# Designing a minibinder against Rpo4

How can a small protein hold on to a surface that is partly oily and partly charged? The site considered here, on DNA-directed RNA polymerase subunit Rpo4 from a Candidatus Aenigmatarchaeota archaeon, mixes aromatic and aliphatic side chains with acidic and basic ones. Covering nonpolar groups is generally favorable, but taking water away from a charge is costly unless a suitable partner replaces it.

The target sequence, which may be one domain of the protein: MNVIKEELIPDVEAKEILEKIAKEKELKYEQKNALDLLKKFVTLDPEKAKKLLEELQTIVKLRDRQKVAIVNFLPQDTDELRVVLHKEYTSFSKEEIEKILEIVKKNL

The starting binder, 89 residues long: DDDDDDDDASIRGRRLLLRFLRKAANNDPGASISVNDNGTYEFEFGGVKVILIFDKKGRLVRLEIYRTAPDASALYDLLLAYFRFLFSQ

The two are predicted to dock like this:
């Protein structure tokens, strides 16, 4: 079994990649549909999304998949963050939870 | 304690879900959002219509998704994936 490292990217980064390709050539039908879809759901400015992802790196317990989900869904209170973190929510301290929410809110 | 209500992700995730759908609808120039007298939410955007009914505790008791345009299959599938992510615990 050959599992090469999988890299997850936030929806905002996928949108930027497609926009960059579109500047160089006409997108294929599937790429155009994907970009149209991302435009509906990605509201966060790319510079803010990059800063958000950078600041989430300071929360050592967060896994890459959790950071991507936080950037995609932008949870703003403990109930919303619990939905995004699922069962792993209880592994975080109160201080870590509050810091994650502060990071999200200041980069909206 | 044994008397606690069962966790229901739709109760905890209601504000996140509604904000997420409102953002998507606001970014679509043909979109509509309505709330009727019984608290039913209807979103229409991108060739998809979403109907959400919550009970008095905020639990999602009914979710309906319709394609209203033939080219909306990717959006329809993505919305199903988002709902599954948000409500799976």
């Amino acid at each position: 079994m050959n599992v090469i490292k999988e890299e997850l990217i936030p929806d905002v980064e996928a949108k930027e990649i497609l926009e960059k390709i579109a500047k160089e050539k006409e997108l294929k039908y599937e790429q155009k549909n994907a970009l149209d879809l991302l435009k509906k759901f990605v509201t966060l400015d790319p510079e803010k999304a990059k800063k958000l992802l950078e600041e989430l790196q300071t929360i050592v317990k967060l896994r890459d998949r959790q950071k991507v989900a936080i950037v995609n869904f932008l949870p703003q209170d403990t109930d919303e963050l619990r939905v995004v973190l699922h069962k792993e929510y209880t592994s975080f301290s109160k201080e870590e939870i509050e810091k994650i929410l502060e990071i999200v809110k200041k980069n909206l | 304690d044994d008397d606690d209500d069962d966790d229901d992700a739709s109760i905890r995730g209601r504000r996140l879900l509604l904000r997420f759908l409102r953002k998507a609808a606001n970014n679509d120039p043909g979109a509509s959002i309505s709330v009727n007298d019984n608290g039913t939410y209807e979103f229409e955007f991108g060739g998809v219509k979403v109907i959400l009914i919550f009970d008095k505790k905020g639990r999602l008791v009914r979710l309906e998704i319709y394609r209203t345009a033939p080219d909306a299959s990717a959006l329809y599938d993505l919305l199903l994936a988002y709902f599954r992510f948000l409500f799976s615990q």

All the structures and binding effects described here are computed, and none has been measured.

The binder meets the target mainly through two helices. Each step mutates the baseline, meaning the best design so far, and is judged against it.

1. What does F45L do in the binder's second strand? It is predicted to weaken binding, so the starting design remains the baseline. The binder's Phe45 only grazes the target's Lys40 and Phe41, yet with leucine there the binder cannot be placed reliably on the target. So light a contact hardly explains the result, and the ring may instead help support the binder's own fold.

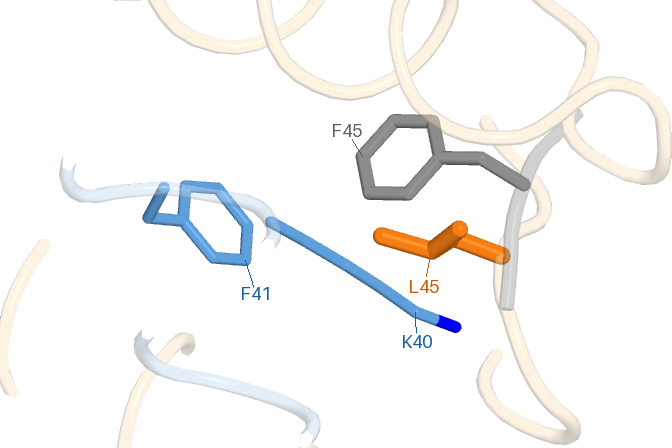
F45L is shown with the target's Lys40 and Phe41, with the old side chain in gray, the new one in orange and target residues in blue. These views use one predicted model apiece and draw its polar contacts as dashes; the discussion ignores those that don't recur across predictions.

2. How does F20I fare in the first helix? The modelled interface improves, and this variant becomes the baseline. The binder's Ile20 rests against the target's Phe41 and Phe73, as the phenylalanine did, while the binder's Tyr82 loses its hydrogen bond to the target's Asp11. The contacts show no obvious gain, though a compact aliphatic side chain may fit more comfortably against these rings.

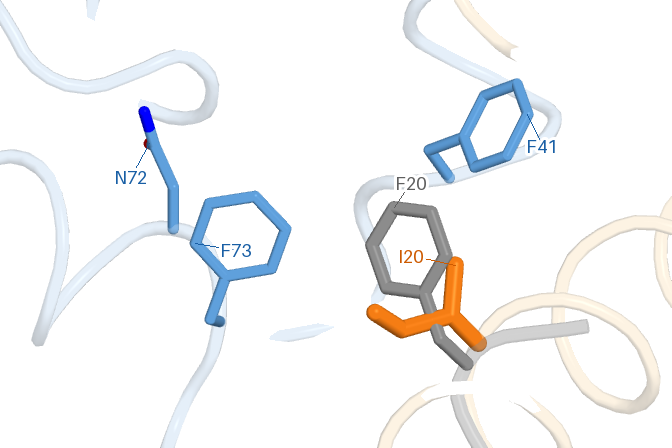
F20I is shown with the target's Phe41, Asn72 and Phe73.

3. What follows from D71M, in a binder loop? Predicted affinity falls sharply, and the mutation is dropped. The binder's Asp71 has no lasting contact with the target, but the methionine variant has no dependable binding position. Aspartate often stabilizes turns and the starts of helices, so it may help set up the second helix, which follows this loop.

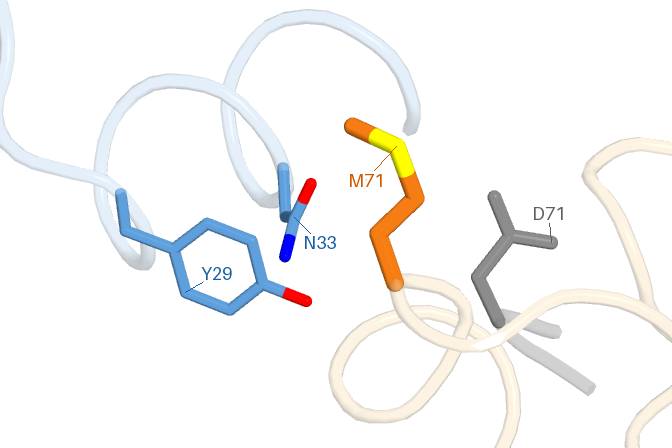
D71M is shown with the target's Tyr29 and Asn33.

4. What happens with G46L, just past the second strand? It comes out far behind in the prediction, and glycine stays. The binder's Gly46 merely brushes the target's Lys40, and with leucine the arrangement of the complex becomes uncertain. Glycine can adopt backbone angles that other residues resist, so this loop may need that freedom, or may lack room for a side chain.

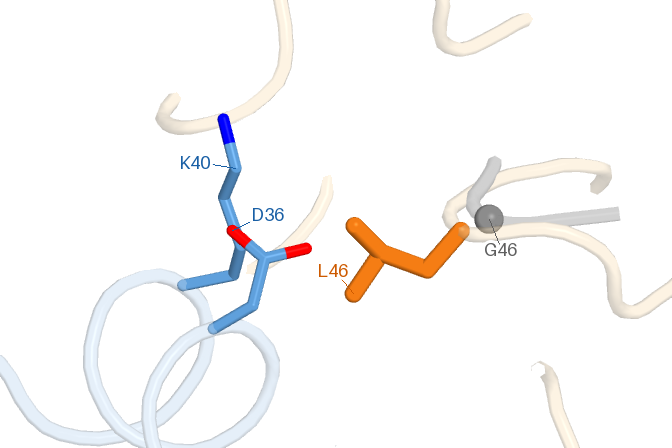
G46L is shown with the target's Asp36 and Lys40.

5. How does I11R affect the first helix's hold on the target? It is predicted to be very damaging and is not kept. Neither isoleucine nor arginine at this position touches the target consistently, but nearby contacts shift. The binder's Leu16 trades the target's Phe73 for Val83, and the binder's Arg19 leaves the target's Gln76 and hydrogen bonds to the backbone of Phe73. The binder's Ala24 also loses the target's Lys40. The helix may have shifted, at a cost that a new salt bridge from the binder's Arg15 to the target's Glu80 does not repay.

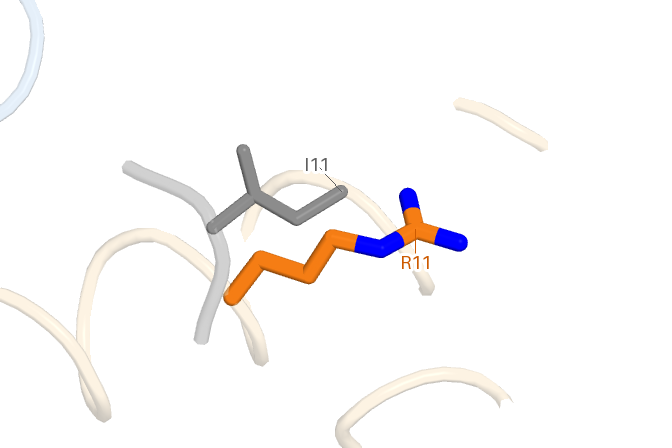
I11R is shown with no target residue close enough to be drawn.

6. What does F45L do now that the binder carries Ile20? The modelled interface deteriorates greatly, so the baseline stands. This time the complex can be modelled, and Leu45 lacks the ring's light touch on the target's Lys40 and Phe41. Several shifts from step 5 recur, including the move of the binder's Leu16 from the target's Phe73 to Val83. This suggests that the binder's Phe45 helps position the first helix.

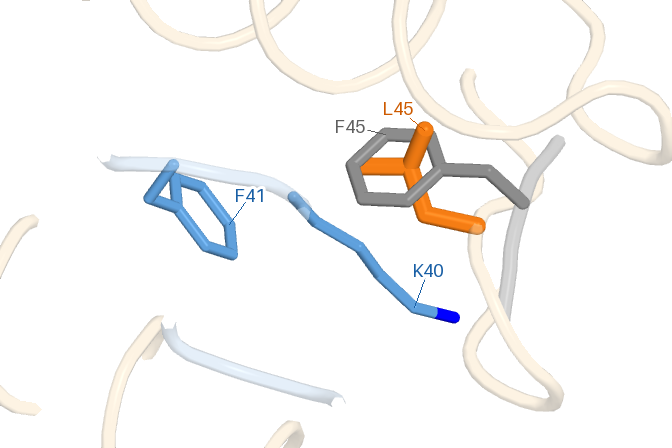
F45L is shown with the target's Lys40 and Phe41.

7. What comes of K23Q+F85A, one mutation in each helix? The pair is predicted to weaken binding severely, and neither is retained. In the baseline, the binder's Lys23 hydrogen bonds to the backbone of the target's Phe41 and lies against Thr43, while the binder's Phe85 covers the target's Phe73, Val84 and His86. The variant has no clear docking arrangement. Alanine probably leaves a nonpolar gap, but the effects of the two mutations cannot be separated.

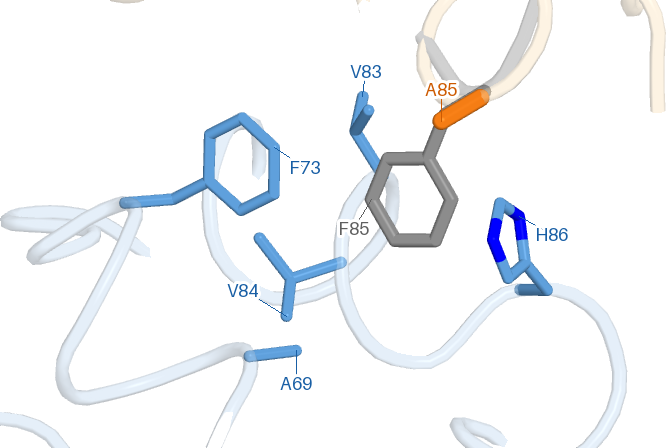
F85A is shown with the target's Ala69, Phe73, Val83, Val84 and His86, with the variant laid onto the earlier design's pose.

8. How does R12H+L79V compare with the baseline? Predicted affinity falls steeply, and both mutations are discarded. The binder's Arg12 lies against the target's Asp79 and the like-charged Arg82, whereas His12 avoids that repulsion and hydrogen bonds to Asp79. The binder's Tyr82 also regains its bond to the target's Asp11. In the second helix, however, the shorter Val79 loses leucine's contact with the target's Phe41. That loss may outweigh the polar gains, although neither mutation is tested alone.

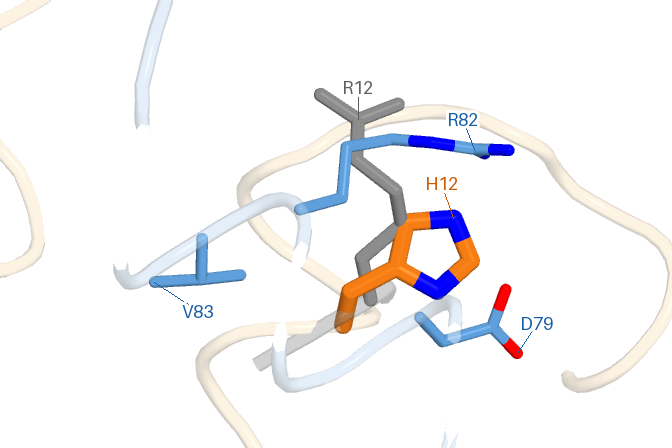
R12H is shown with the target's Asp79, Arg82 and Val83.

9. What is the effect of Y82K in the second helix? Predicted affinity rises, and the mutation joins F20I in the baseline. The binder's Tyr82 lay against the target's Phe41 and Phe73. Lysine keeps the Phe41 contact and forms a salt bridge with the target's Asp11, so its hydrocarbon stem and charged tip plausibly suit this border between oily and acidic surface. Other gains may contribute, as the binder's Arg15 pairs with the target's Glu80 and the binder's Asn27 hydrogen bonds to the backbone of the target's Lys39.

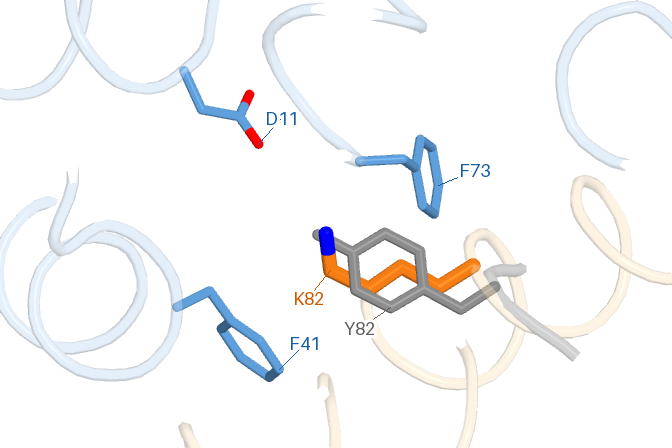
Y82K is shown with the target's Asp11, Phe41 and Phe73.

10. Where does D5E+R15K leave the design? The pair is predicted to be tolerated, with essentially no change, and the baseline is kept. The binder's position 5, in a loop, makes no steady contact with either acid in place. The binder's Arg15 forms salt bridges with the target's Asp77, Asp79 and Glu80, whereas Lys15 keeps only Asp77. The bridge from the binder's Lys82 to the target's Asp11 also disappears, which suggests that not every salt bridge is essential.

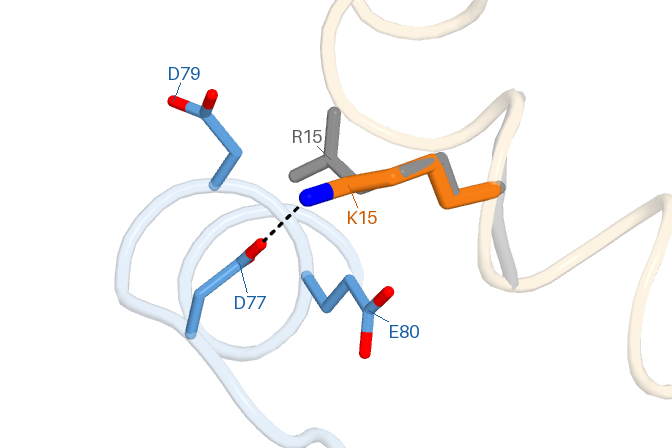
R15K is shown with the target's Asp77, Asp79 and Glu80.

11. How does F45L behave alongside the binder's Ile20 and Lys82? It comes out far behind in the prediction, and phenylalanine stays. Leucine gives up a faint contact with the target's Phe41. Farther away, the binder's Arg15 loses the target's Asp79, and the binder's Asn27 loses the backbone of the target's Lys39. Poorer predictions on three baselines support a structural role for this ring.

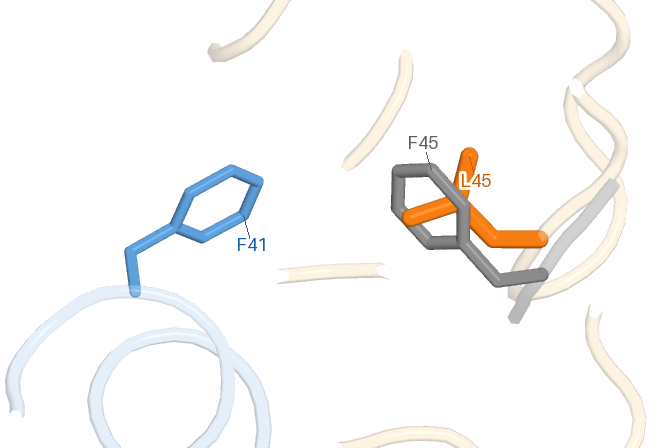
F45L is shown with the target's Phe41.

12. What does L86I do near the end of the second helix? The modelled interface deteriorates markedly, and the mutation is set aside. Both isomers touch the target's Phe73 and Val83. The binder's Leu16 even gains the target's Val83, and the binder's Arg19 a hydrogen bond to the backbone of the target's Phe73, so the contacts do not explain the result. Isoleucine branches closer to the backbone, which may suit this stretch of helix or its packing less well.

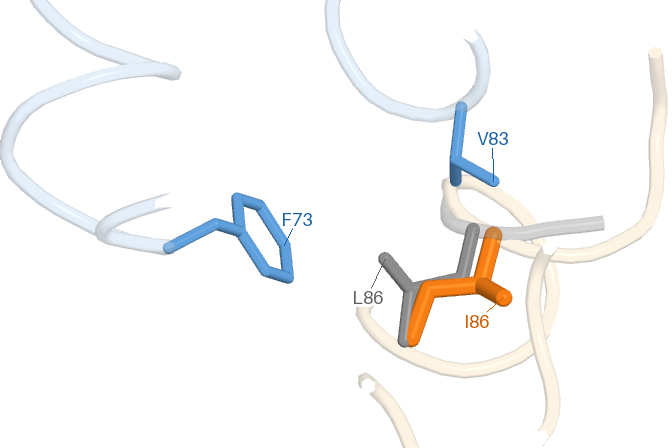
L86I is shown with the target's Phe73 and Val83.

13. How does the design respond to R15I? The mutation is predicted to be highly damaging, so arginine remains. Isoleucine cannot replace the salt bridges from the binder's Arg15 to the target's Asp77, Asp79 and Glu80, and no trustworthy model of the complex emerges. Since lysine is tolerated in step 10, positive charge seems to be what matters opposite this acidic cluster.

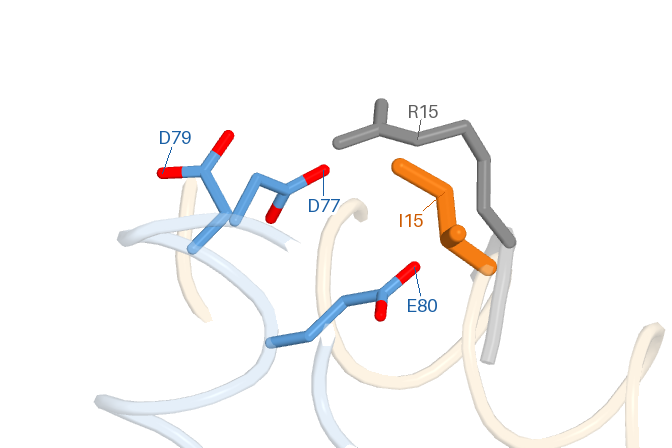
R15I is shown with the target's Asp77, Asp79 and Glu80, with the variant laid onto the earlier design's pose.

14. What about L86R? Predicted affinity falls a long way, and the baseline is unchanged. The binder's Leu86 sits against the target's Phe73 and Val83, while the arginine variant finds no convincing placement. Burying a charge on that nonpolar patch is probably costly. Taken with step 12, this suggests that the position needs leucine's shape as well as its oiliness.

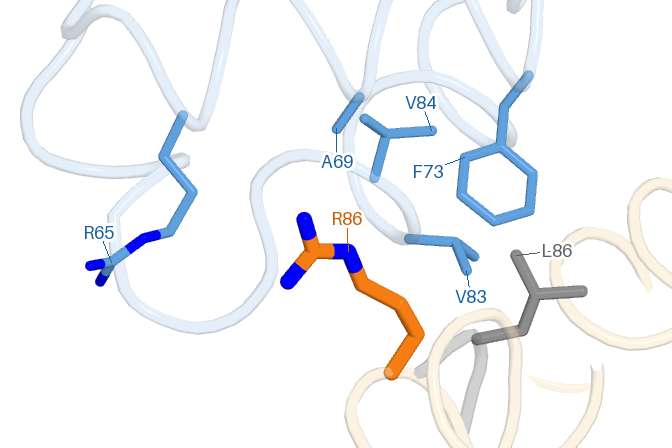
L86R is shown with the target's Arg65, Ala69, Phe73, Val83 and Val84.

15. What does F85D do one position earlier? It is predicted to weaken binding greatly and is not carried forward. The binder's Phe85 nestles among the target's Ala69, Phe73, Val84 and His86, and its backbone hydrogen bonds to that histidine. With aspartate, the binding position is unresolved. A small, charged side chain presumably neither fills this space nor sheds its water easily, and here the loss of the ring is tested without a second mutation.

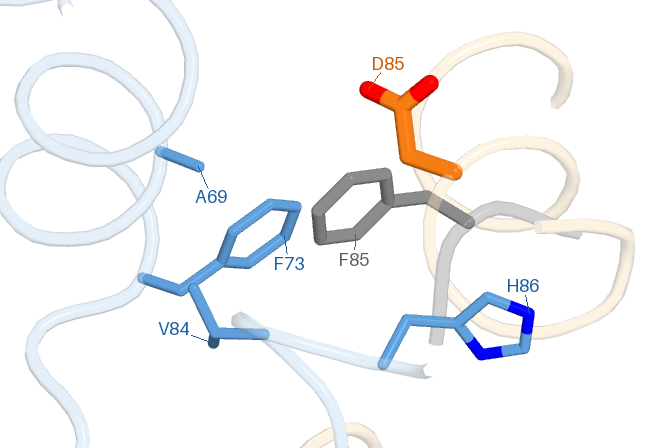
F85D is shown with the target's Ala69, Phe73, Val84 and His86.

16. What results from L78F+S88P, in the second helix and the loop after it? The pair is predicted to strengthen binding, and both mutations enter the baseline. The binder's Leu78 touched the target's Leu37 and Phe41, and the larger Phe78 also reaches the target's Asp11 and Leu38. The binder's Pro88 rests on the target's His86, which serine only skimmed. The binder's Phe45 and Lys82 settle against the target's Phe41 and Phe73 respectively, while the binder's Asn27 loses its bond to the target's Lys39. Fuller packing is a likely reason for the gain, but neither mutation can be credited alone.

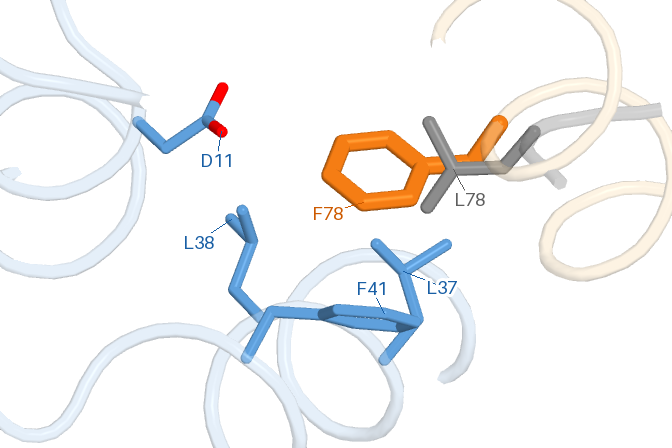
L78F is shown with the target's Asp11, Leu37, Leu38 and Phe41.

The best design overall carries F20I+L78F+Y82K+S88P. It comes out far ahead of the start in the prediction, and its interface is modelled with confidence.

Its sequence: DDDDDDDDASIRGRRLLLRILRKAANNDPGASISVNDNGTYEFEFGGVKVILIFDKKGRLVRLEIYRTAPDASALYDFLLAKFRFLFPQ

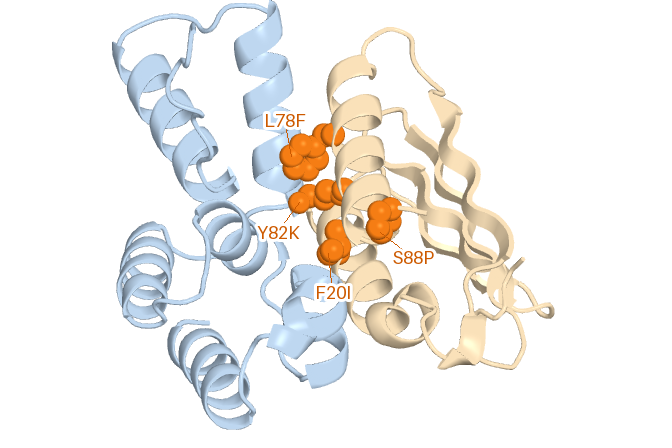
The whole final complex is shown with the target in pale blue, the binder in pale orange and the side chains that differ from the start as orange spheres.

What does this target want from a binder? The predictions favor close nonpolar cover over the target's Phe41 and Phe73, supplied by the binder's Leu16, Ile20, Leu75, Phe78, Leu79, Phe85 and Leu86. Shape matters within that group: the binder does better with isoleucine than phenylalanine at 20, with leucine than isoleucine at 86, and with its aromatic ring kept at 85. Phenylalanine at 78 and proline at 88 are favored as a pair.

Around that core, the predictions favor arginine or lysine at binder position 15, facing the target's Asp77, and lysine at binder position 82, facing the target's Asp11. The final model also pairs the binder's Arg12, Arg19 and Asp28 with the target's Asp79, Glu80 and Lys40 respectively. The predictions argue against putting charge at binder positions 85 and 86 or removing it from 15. They also favor leaving the binder's Ile11, Phe45, Gly46 and Asp71 alone, since residues with little or no target contact may still hold the binding helices in place.